A minibinder against a Salmonella enterica LuxR family regulator

The binder covered a largely hydrophobic surface of a LuxR family transcriptional regulator from Salmonella enterica, where leucine-rich helices met short strands and loops. The starting design was a helical protein of 66 residues. All structures and effects on binding described here came from computational prediction, and none was measured.

Target sequence: MTDLPQTNQTSRSREIRQGSLIVTVRDTDMLTPLELEMVCYLLQGFSLSQIACLRHRSIKTVSIQKQQACRKLGCASTATLLLALLDNGIVTLRRAGDGNRA

Starting binder sequence: MSEERFEAYLELMKEQLKAISKKYPGLTYEDIKEFLLKLFFGYFGMNEEEKKKFKKEFEKIVKELE

Structure prediction before any mutation:
Amino acid sequence: MTDLPQTNQTSRSREIRQGSLIVTVRDTDMLTPLELEMVCYLLQGFSLSQIACLRHRSIKTVSIQKQQACRKLGCASTATLLLALLDNGIVTLRRAGDGNRA
Amino acid sequence: MSEERFEAYLELMKEQLKAISKKYPGLTYEDIKEFLLKLFFGYFGMNEEEKKKFKKEFEKIVKELE
Repeated sequence: MTDLPQTNQTSRSREIRQGSLIVTVRDTDMLTPLELEMVCYLLQGFSLSQIACLRHRSIKTVSIQKQQACRKLGCASTATLLLALLDNGIVTLRRAGDGNRA
Repeated sequence: MSEERFEAYLELMKEQLKAISKKYPGLTYEDIKEFLLKLFFGYFGMNEEEKKKFKKEFEKIVKELE
């Protein structure tokens, strides 16, 4: 059994490109892996019905998962979810590296 | 969506833009504006007419903040 590192701990974050911004999302003890996956879809701008389709779940199930994540983060709604994620350090923003972009 | 809800979303976006700009002074208002618009379009399922109106109104707000 050849062993490359099976879990590289640097993979405990992911980056999402949104226009000129890079959105970095880190693993956290505050959210389950499924809740964090939900957050990543929301940060990409997917609607709840799009997320339900992608995850093969009902919209009601996806809405409950979003509400659970919001509750754990102390935010009242999806509209304030981004600020809660930034305040908790789960999400950070930076401008994309622009070596090939003017 | 109702006018009251529309205005509430604009106010929430304004407050988020201000908070993010303060936290990330290296980001421009334009960077943050475009990001927030995309999120809100998805979150609230806006049709194309609503997106156009929302974007226009939010751009006015952003201009006032500068």

At the start, the binder's first helix lay across target Ala79, Leu82, Leu83 and Leu86, and the following loop met the target strand from Thr92 to Arg95. Its second helix ran from target Gln18, Ser20 and Leu21 to target Leu42, Leu43 and Thr78. Each mutant was made from the running best and compared with it. Residues below are the binder's unless assigned to the target.

(1) Leu12→Asp, Gln16→Asn and Phe35→Tyr were together predicted to boost binding, and this mutant became the running best. Like the phenylalanine, Tyr35 packed against target Gln18, Leu21, Val23 and Leu82. It left target Leu93 but reached target Leu43, forming a hydrogen bond to its backbone. Asn16 kept the hydrogen bond to the backbone of target Ala79, and Asp12 settled against that alanine. A hydroxyl finding a polar partner beside a hydrophobic patch plausibly helped, though no edit was tested alone.

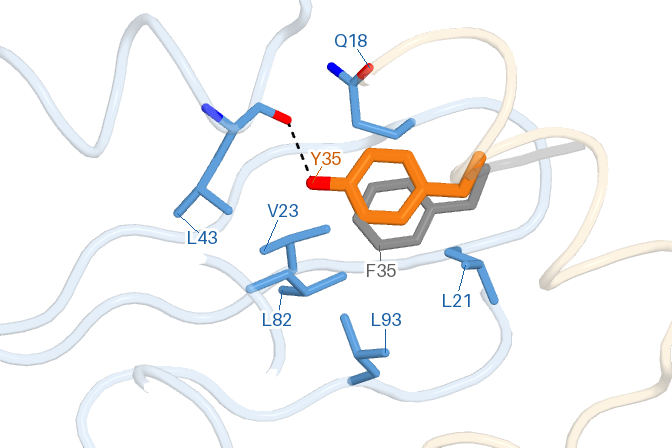
Phe35→Tyr among target Gln18, Leu21, Val23, Leu43, Leu82 and Leu93, with the old side chain gray, the new one orange and target residues blue. Here and below, any dashes link polar atoms that lie close in one sampled model; a bond that most other predictions lack is treated as absent in the text.

(2) With Glu15→His, Ala19→Val and Tyr24→Phe, predicted binding was stronger, and all three edits were carried forward. Val19 offered target Leu83 more hydrophobic surface than alanine had, and His15 grazed the same leucine. Phe24 stayed against target Leu86 and Leu93 but gave up the hydrogen bond to the latter's backbone. Better coverage of target Leu83 may have contributed.

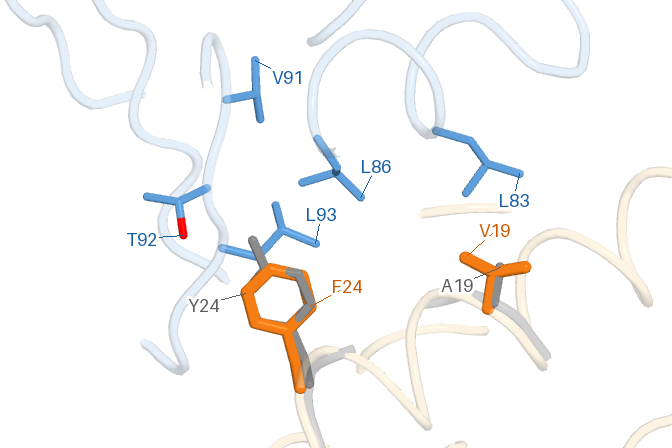
Tyr24→Phe and Ala19→Val beside target Leu83, Leu86 and Leu93.

(3) The mutant carrying Phe24→Leu, Asp31→Glu and Tyr35→Arg was a far poorer predicted binder and was discarded. It could not be placed reliably on the target, so its contacts were unknown. In the running best, Asp31 hydrogen-bonded to target Ser20 and formed a salt bridge with target Arg95, while Tyr35 occupied a mostly nonpolar site. Burying a charged arginine there would probably be costly.

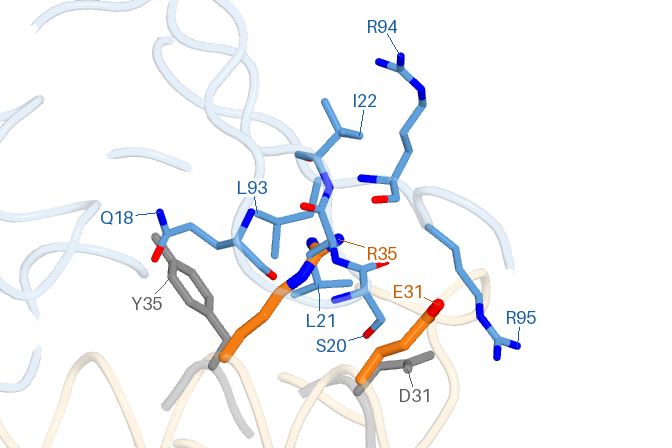
Tyr35→Arg and Asp31→Glu, laid onto the earlier design's pose, near target Gln18, Ser20, Leu21 and Arg95.

(4) Val19→Tyr, Glu34→Ala and Leu39→Met were expected to hurt binding and were not kept. Tyr19 extended from target Leu83 to target Leu86 and Asp87, hydrogen-bonding to the aspartate. Met39 spread from target Leu43 to target Leu42 and Leu82, while position 34 stayed off the interface. However, Ile20 and Tyr35 both lost target Leu82, suggesting that the larger side chains displaced existing packing.

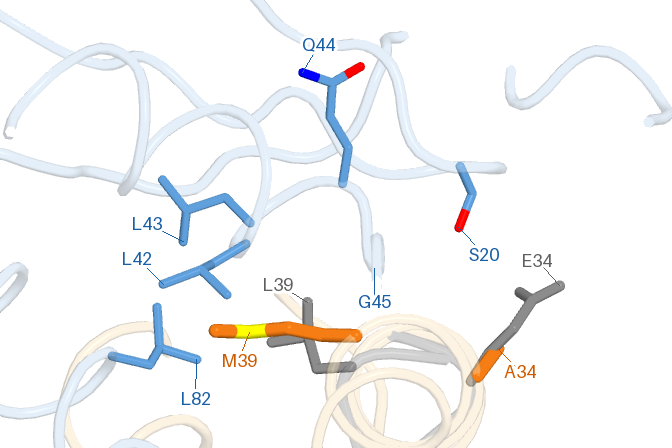
Leu39→Met and Glu34→Ala with target Ser20, Leu42, Leu43 and Leu82.

(5) A mutant combining His15→Glu, Asp31→Glu, Tyr43→Leu and Lys51→Asp was predicted to bind more weakly, leaving the running best in place. Glu31 held the salt bridge to target Arg95 but lost target Ser20 and Leu21. Leu43 still packed on target Leu42 and Thr78, without the tyrosine's hydrogen bond to the backbone of target Leu42. Glu15 and Asp51 made no lasting contact. The contacts did not single out a cause.

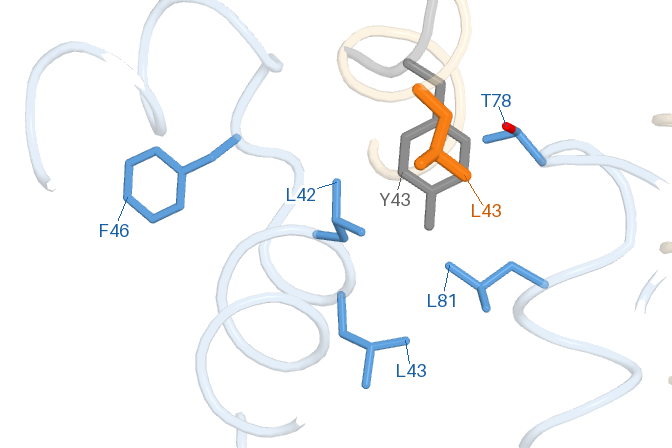
Tyr43→Leu near target Leu42, Thr78 and Leu81.

(6) Leu27→Met, Tyr35→His, Lys38→Arg and Tyr43→Gly were predicted to diminish binding greatly and were dropped. His35 lost target Val23 and the backbone hydrogen bond to target Leu43, and Gly43 only skimmed the surface that tyrosine had covered. Met27 no longer reached target Arg95, whereas Arg38 retained a hydrogen bond to target Gln18. Asn16 also lost its bond to target Ala79. Removing both large rings probably left the second helix poorly seated.

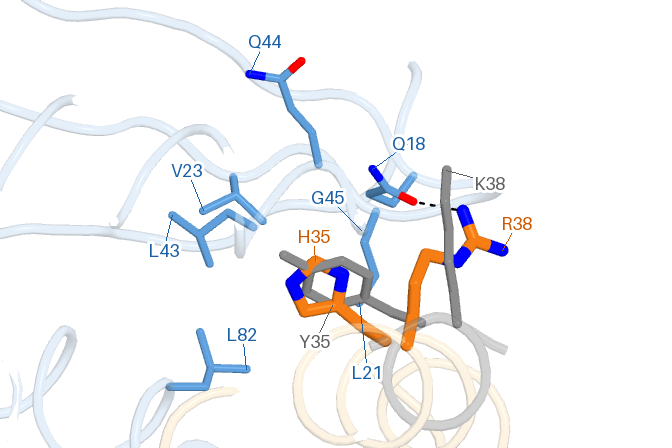
Tyr35→His and Lys38→Arg around target Gln18, Leu21, Val23, Leu43 and Gly45.

(7) Asp31→Glu, Tyr43→Leu and Lys53→Arg left predicted binding about the same and were not adopted. Glu31 and Leu43 made the contacts seen in mutant 5, and Arg53 lay off the interface. This shared pair of edits thus seemed tolerable, which pointed to His15→Glu or Lys51→Asp as the source of the earlier decline.

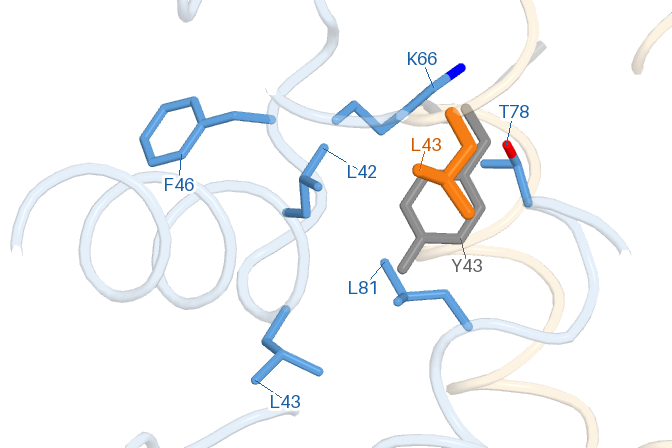
Tyr43→Leu with target Leu42, Phe46, Thr78 and Leu81.

(8) After Lys23→Ile, Leu27→Glu, Phe40→Ile and Tyr43→Phe, predicted binding was weaker, and the mutant was set aside. Leu27 had packed against target Leu21, Leu93, Arg94 and Arg95, but Glu27 merely brushed target Arg95, despite their opposite charges. Ile23 and Phe24 both lost target Leu86, and the Asp31 salt bridge disappeared. Ile40 kept target Ala79, and Phe43 lost the hydrogen bond but added target Ala79 and Leu81. Loosening around the binder's loop probably outweighed those additions.

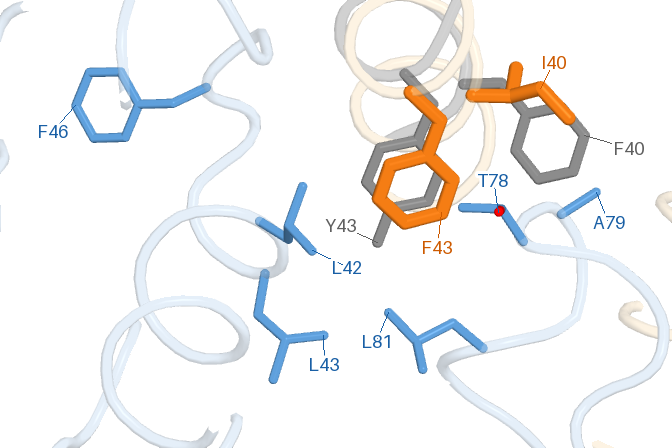
Tyr43→Phe and Phe40→Ile beside target Leu42, Thr78, Ala79 and Leu81.

(9) The mutant with Leu27→Lys, Tyr35→Ile and Phe44→Lys was predicted to bind much more weakly and was rejected. Lys27 traded the leucine's packing for a position near target Arg95, where like charges would repel. Ile35 touched only target Gln18, and Lys44 lost the phenylalanine's contact with target Ala79. The first helix also came away from target Leu82 and Leu86. Hydrophobic contact was thus lost across the site, and no single edit could be blamed.

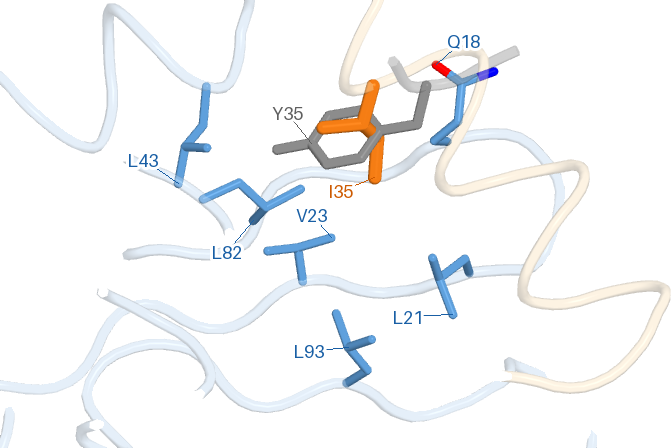
Tyr35→Ile among target Gln18, Leu21, Val23, Leu43 and Leu82.

(10) Met13→Ala, Ile20→Val, Tyr43→Leu and Glu66→Gln were expected to help binding, and the mutant became the running best. Leu43 again packed on target Leu42 and Thr78. Val20 made lighter contact with target Leu82, Leu83 and Leu86 than isoleucine had, and positions 13 and 66 had no steady target partner. Leu39 shifted from target Leu43 to target Leu82, and Phe44 gained target Thr78. Smaller side chains may have let the helices settle, but similar contacts brought no gain in mutant 7, so the cause remained unclear.

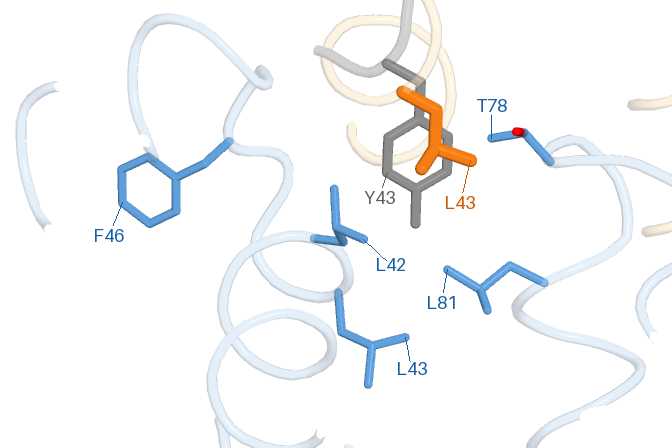
Tyr43→Leu against target Leu42 and Thr78, with target Phe46 and Leu81 nearby.

(11) His15→Glu, Phe24→Tyr, Asp31→Glu and Asn47→Ser made little difference to predicted binding and were not retained. Tyr24 regained the hydrogen bond to the backbone of target Leu93 and added target Thr92. Glu15 lost the light touch on target Leu83, Glu31 contacted only target Arg95, and Ser47 had no target partner. Either aromatic ring appeared to suit position 24.

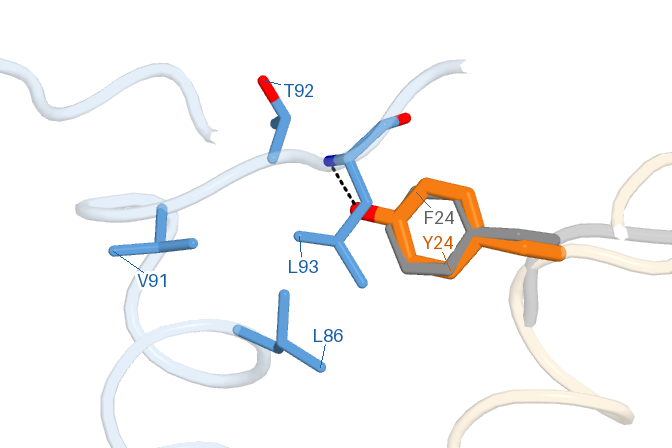
Phe24→Tyr alongside target Leu86, Thr92 and Leu93.

(12) With Val19→Ile, Phe24→Leu and Asp31→Glu, the mutant was a comparable predicted binder, and the running best stood. Ile19 packed on target Leu83 as valine had, Leu24 kept target Leu93 but lost target Leu86, and Glu31 preserved the salt bridge. Because the last two edits were tolerated here, Tyr35→Arg became the likeliest cause of the large drop in mutant 3.

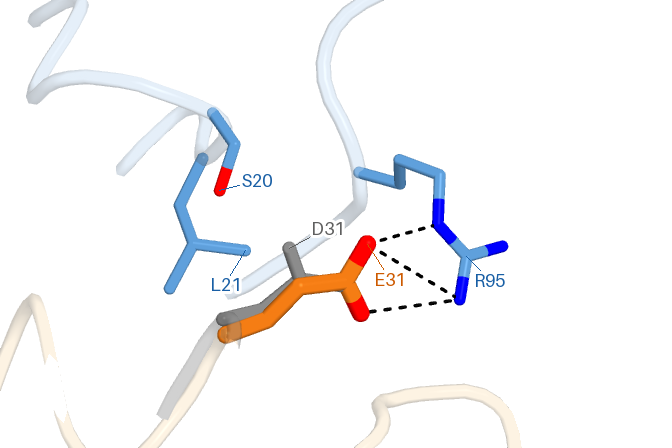
Asp31→Glu near target Ser20, Leu21 and Arg95.

(13) Val19→Met, Leu27→Phe, Lys38→His and Phe44→Leu were predicted to diminish binding and were discarded. Met19 and Phe27 kept their predecessors' partners. His38 retained target Gln18 and added target Gly45 and a hydrogen bond to the backbone of target Gln44. The clearest loss was at position 44, where phenylalanine had covered target Thr78 and Ala79 but leucine only grazed the alanine. That loss may have mattered, although a poorer fit of the other new side chains could not be excluded.

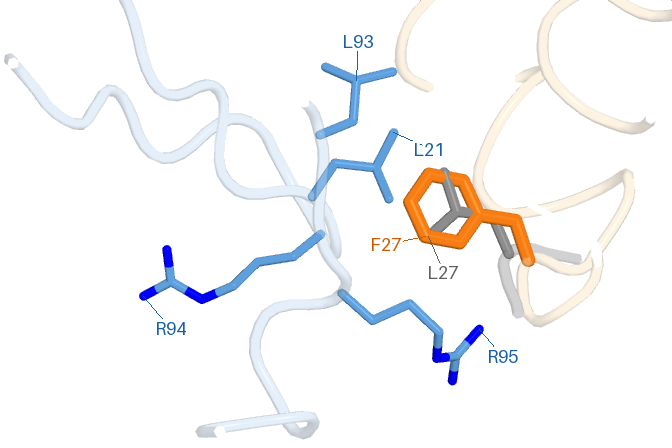
Leu27→Phe against target Leu21, Leu93, Arg94 and Arg95.

(14) Predicted binding was essentially unchanged by Ala8→Gln, Asp31→Glu and Lys55→Arg, none of which was kept. Positions 8 and 55 did not engage the target. The longer Glu31 again gave up target Ser20 and Leu21 while pairing with target Arg95, suggesting that either acid could serve.

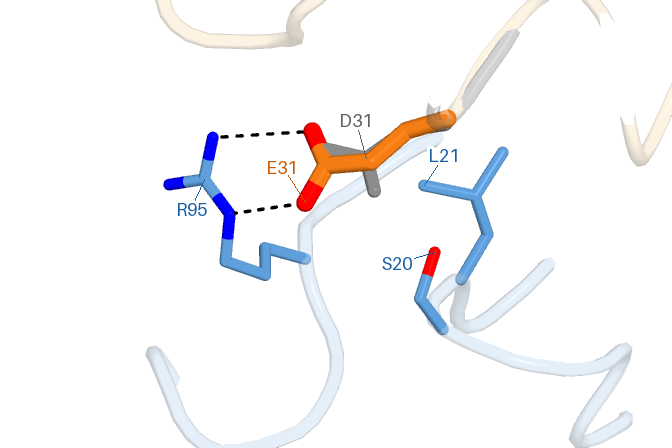
Asp31→Glu with target Ser20, Leu21 and Arg95.

(15) The mutant bearing Leu17→Phe, Asp31→Glu and Asn47→Ser was predicted to bind about as tightly as the running best and did not replace it. Neither Phe17 nor Ser47 made lasting target contact, and Glu31 behaved as before. Leu27 slipped off target Leu93, as in mutants 11 and 14, at no evident cost.

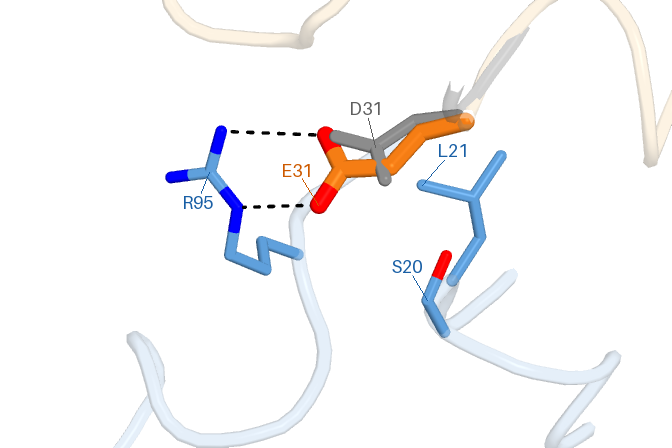
Asp31→Glu beside target Arg95, Ser20 and Leu21.

(16) Asn16→Asp, Leu43→Pro and Phe44→Lys gave a poorer predicted binder and were not carried forward. Asp16 stayed on target Leu83 but lost the hydrogen bond to the backbone of target Ala79, perhaps because a carboxylate lacks the amide's donor group. Pro43 kept target Leu42 but exchanged target Thr78 for target Gly45 and Phe46, and proline may also have strained the helix. Lys44 touched target Ala79 but likewise lost target Thr78.

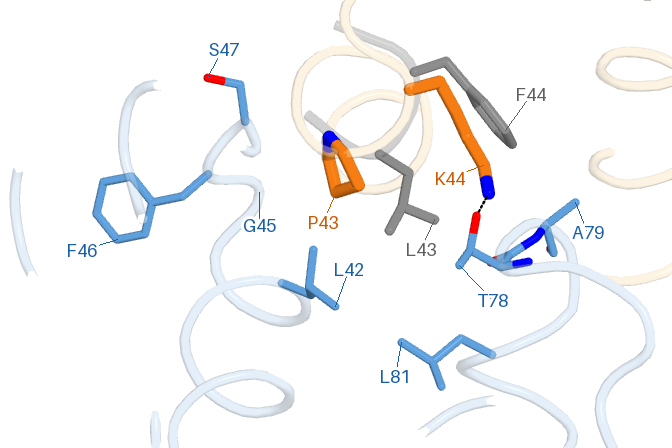
Leu43→Pro and Phe44→Lys near target Leu42, Gly45, Phe46, Thr78 and Ala79.

The best design overall was mutant 10, which included the edits of mutants 1 and 2. It was predicted to bind much more tightly than the starting design, and its interface was modelled with confidence.

Final binder sequence: MSEERFEAYLEDAKHNLKVVSKKFPGLTYEDIKEYLLKLFFGLFGMNEEEKKKFKKEFEKIVKELQ

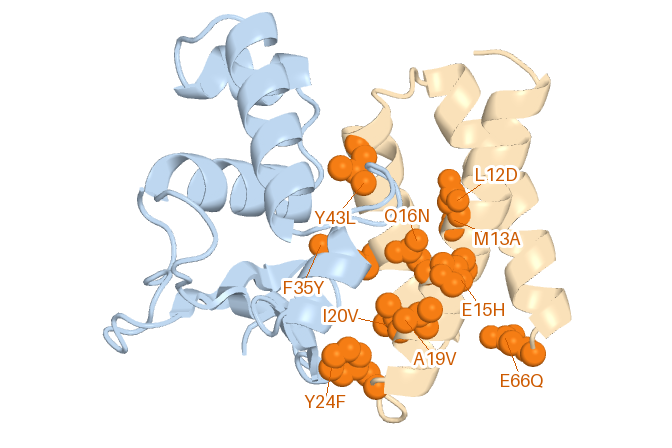
The whole final complex, with the target pale blue, the binder pale orange and side chains that differ from the start shown as orange spheres.

The predictions favored well-fitted hydrophobic packing supported by a few polar contacts, although each preference was inferred from combined edits. At position 35 they favored tyrosine, with its ring over target Leu21, Val23 and Leu82 and a hydrogen bond to the backbone of target Leu43. They favored leucine at 27 against the target strands, phenylalanine at 44 over target Thr78 and Ala79, and leucine or tyrosine at 43 against target Leu42. Valine or isoleucine suited position 19 beside target Leu83, and phenylalanine, tyrosine or leucine suited position 24 beside target Leu93, with Lys23, Leu39 and Phe40 adding further packing. The preferred polar partners were an amide at 16 for the backbone of target Ala79, an acid at 31 for target Arg95, and lysine at 38 for target Gln18. The predictions argued against charges at 27, 35 or 44, loss of the large ring at 35, glycine or proline at 43, and long or bulky replacements at 19 and 39, even where these reached more target residues.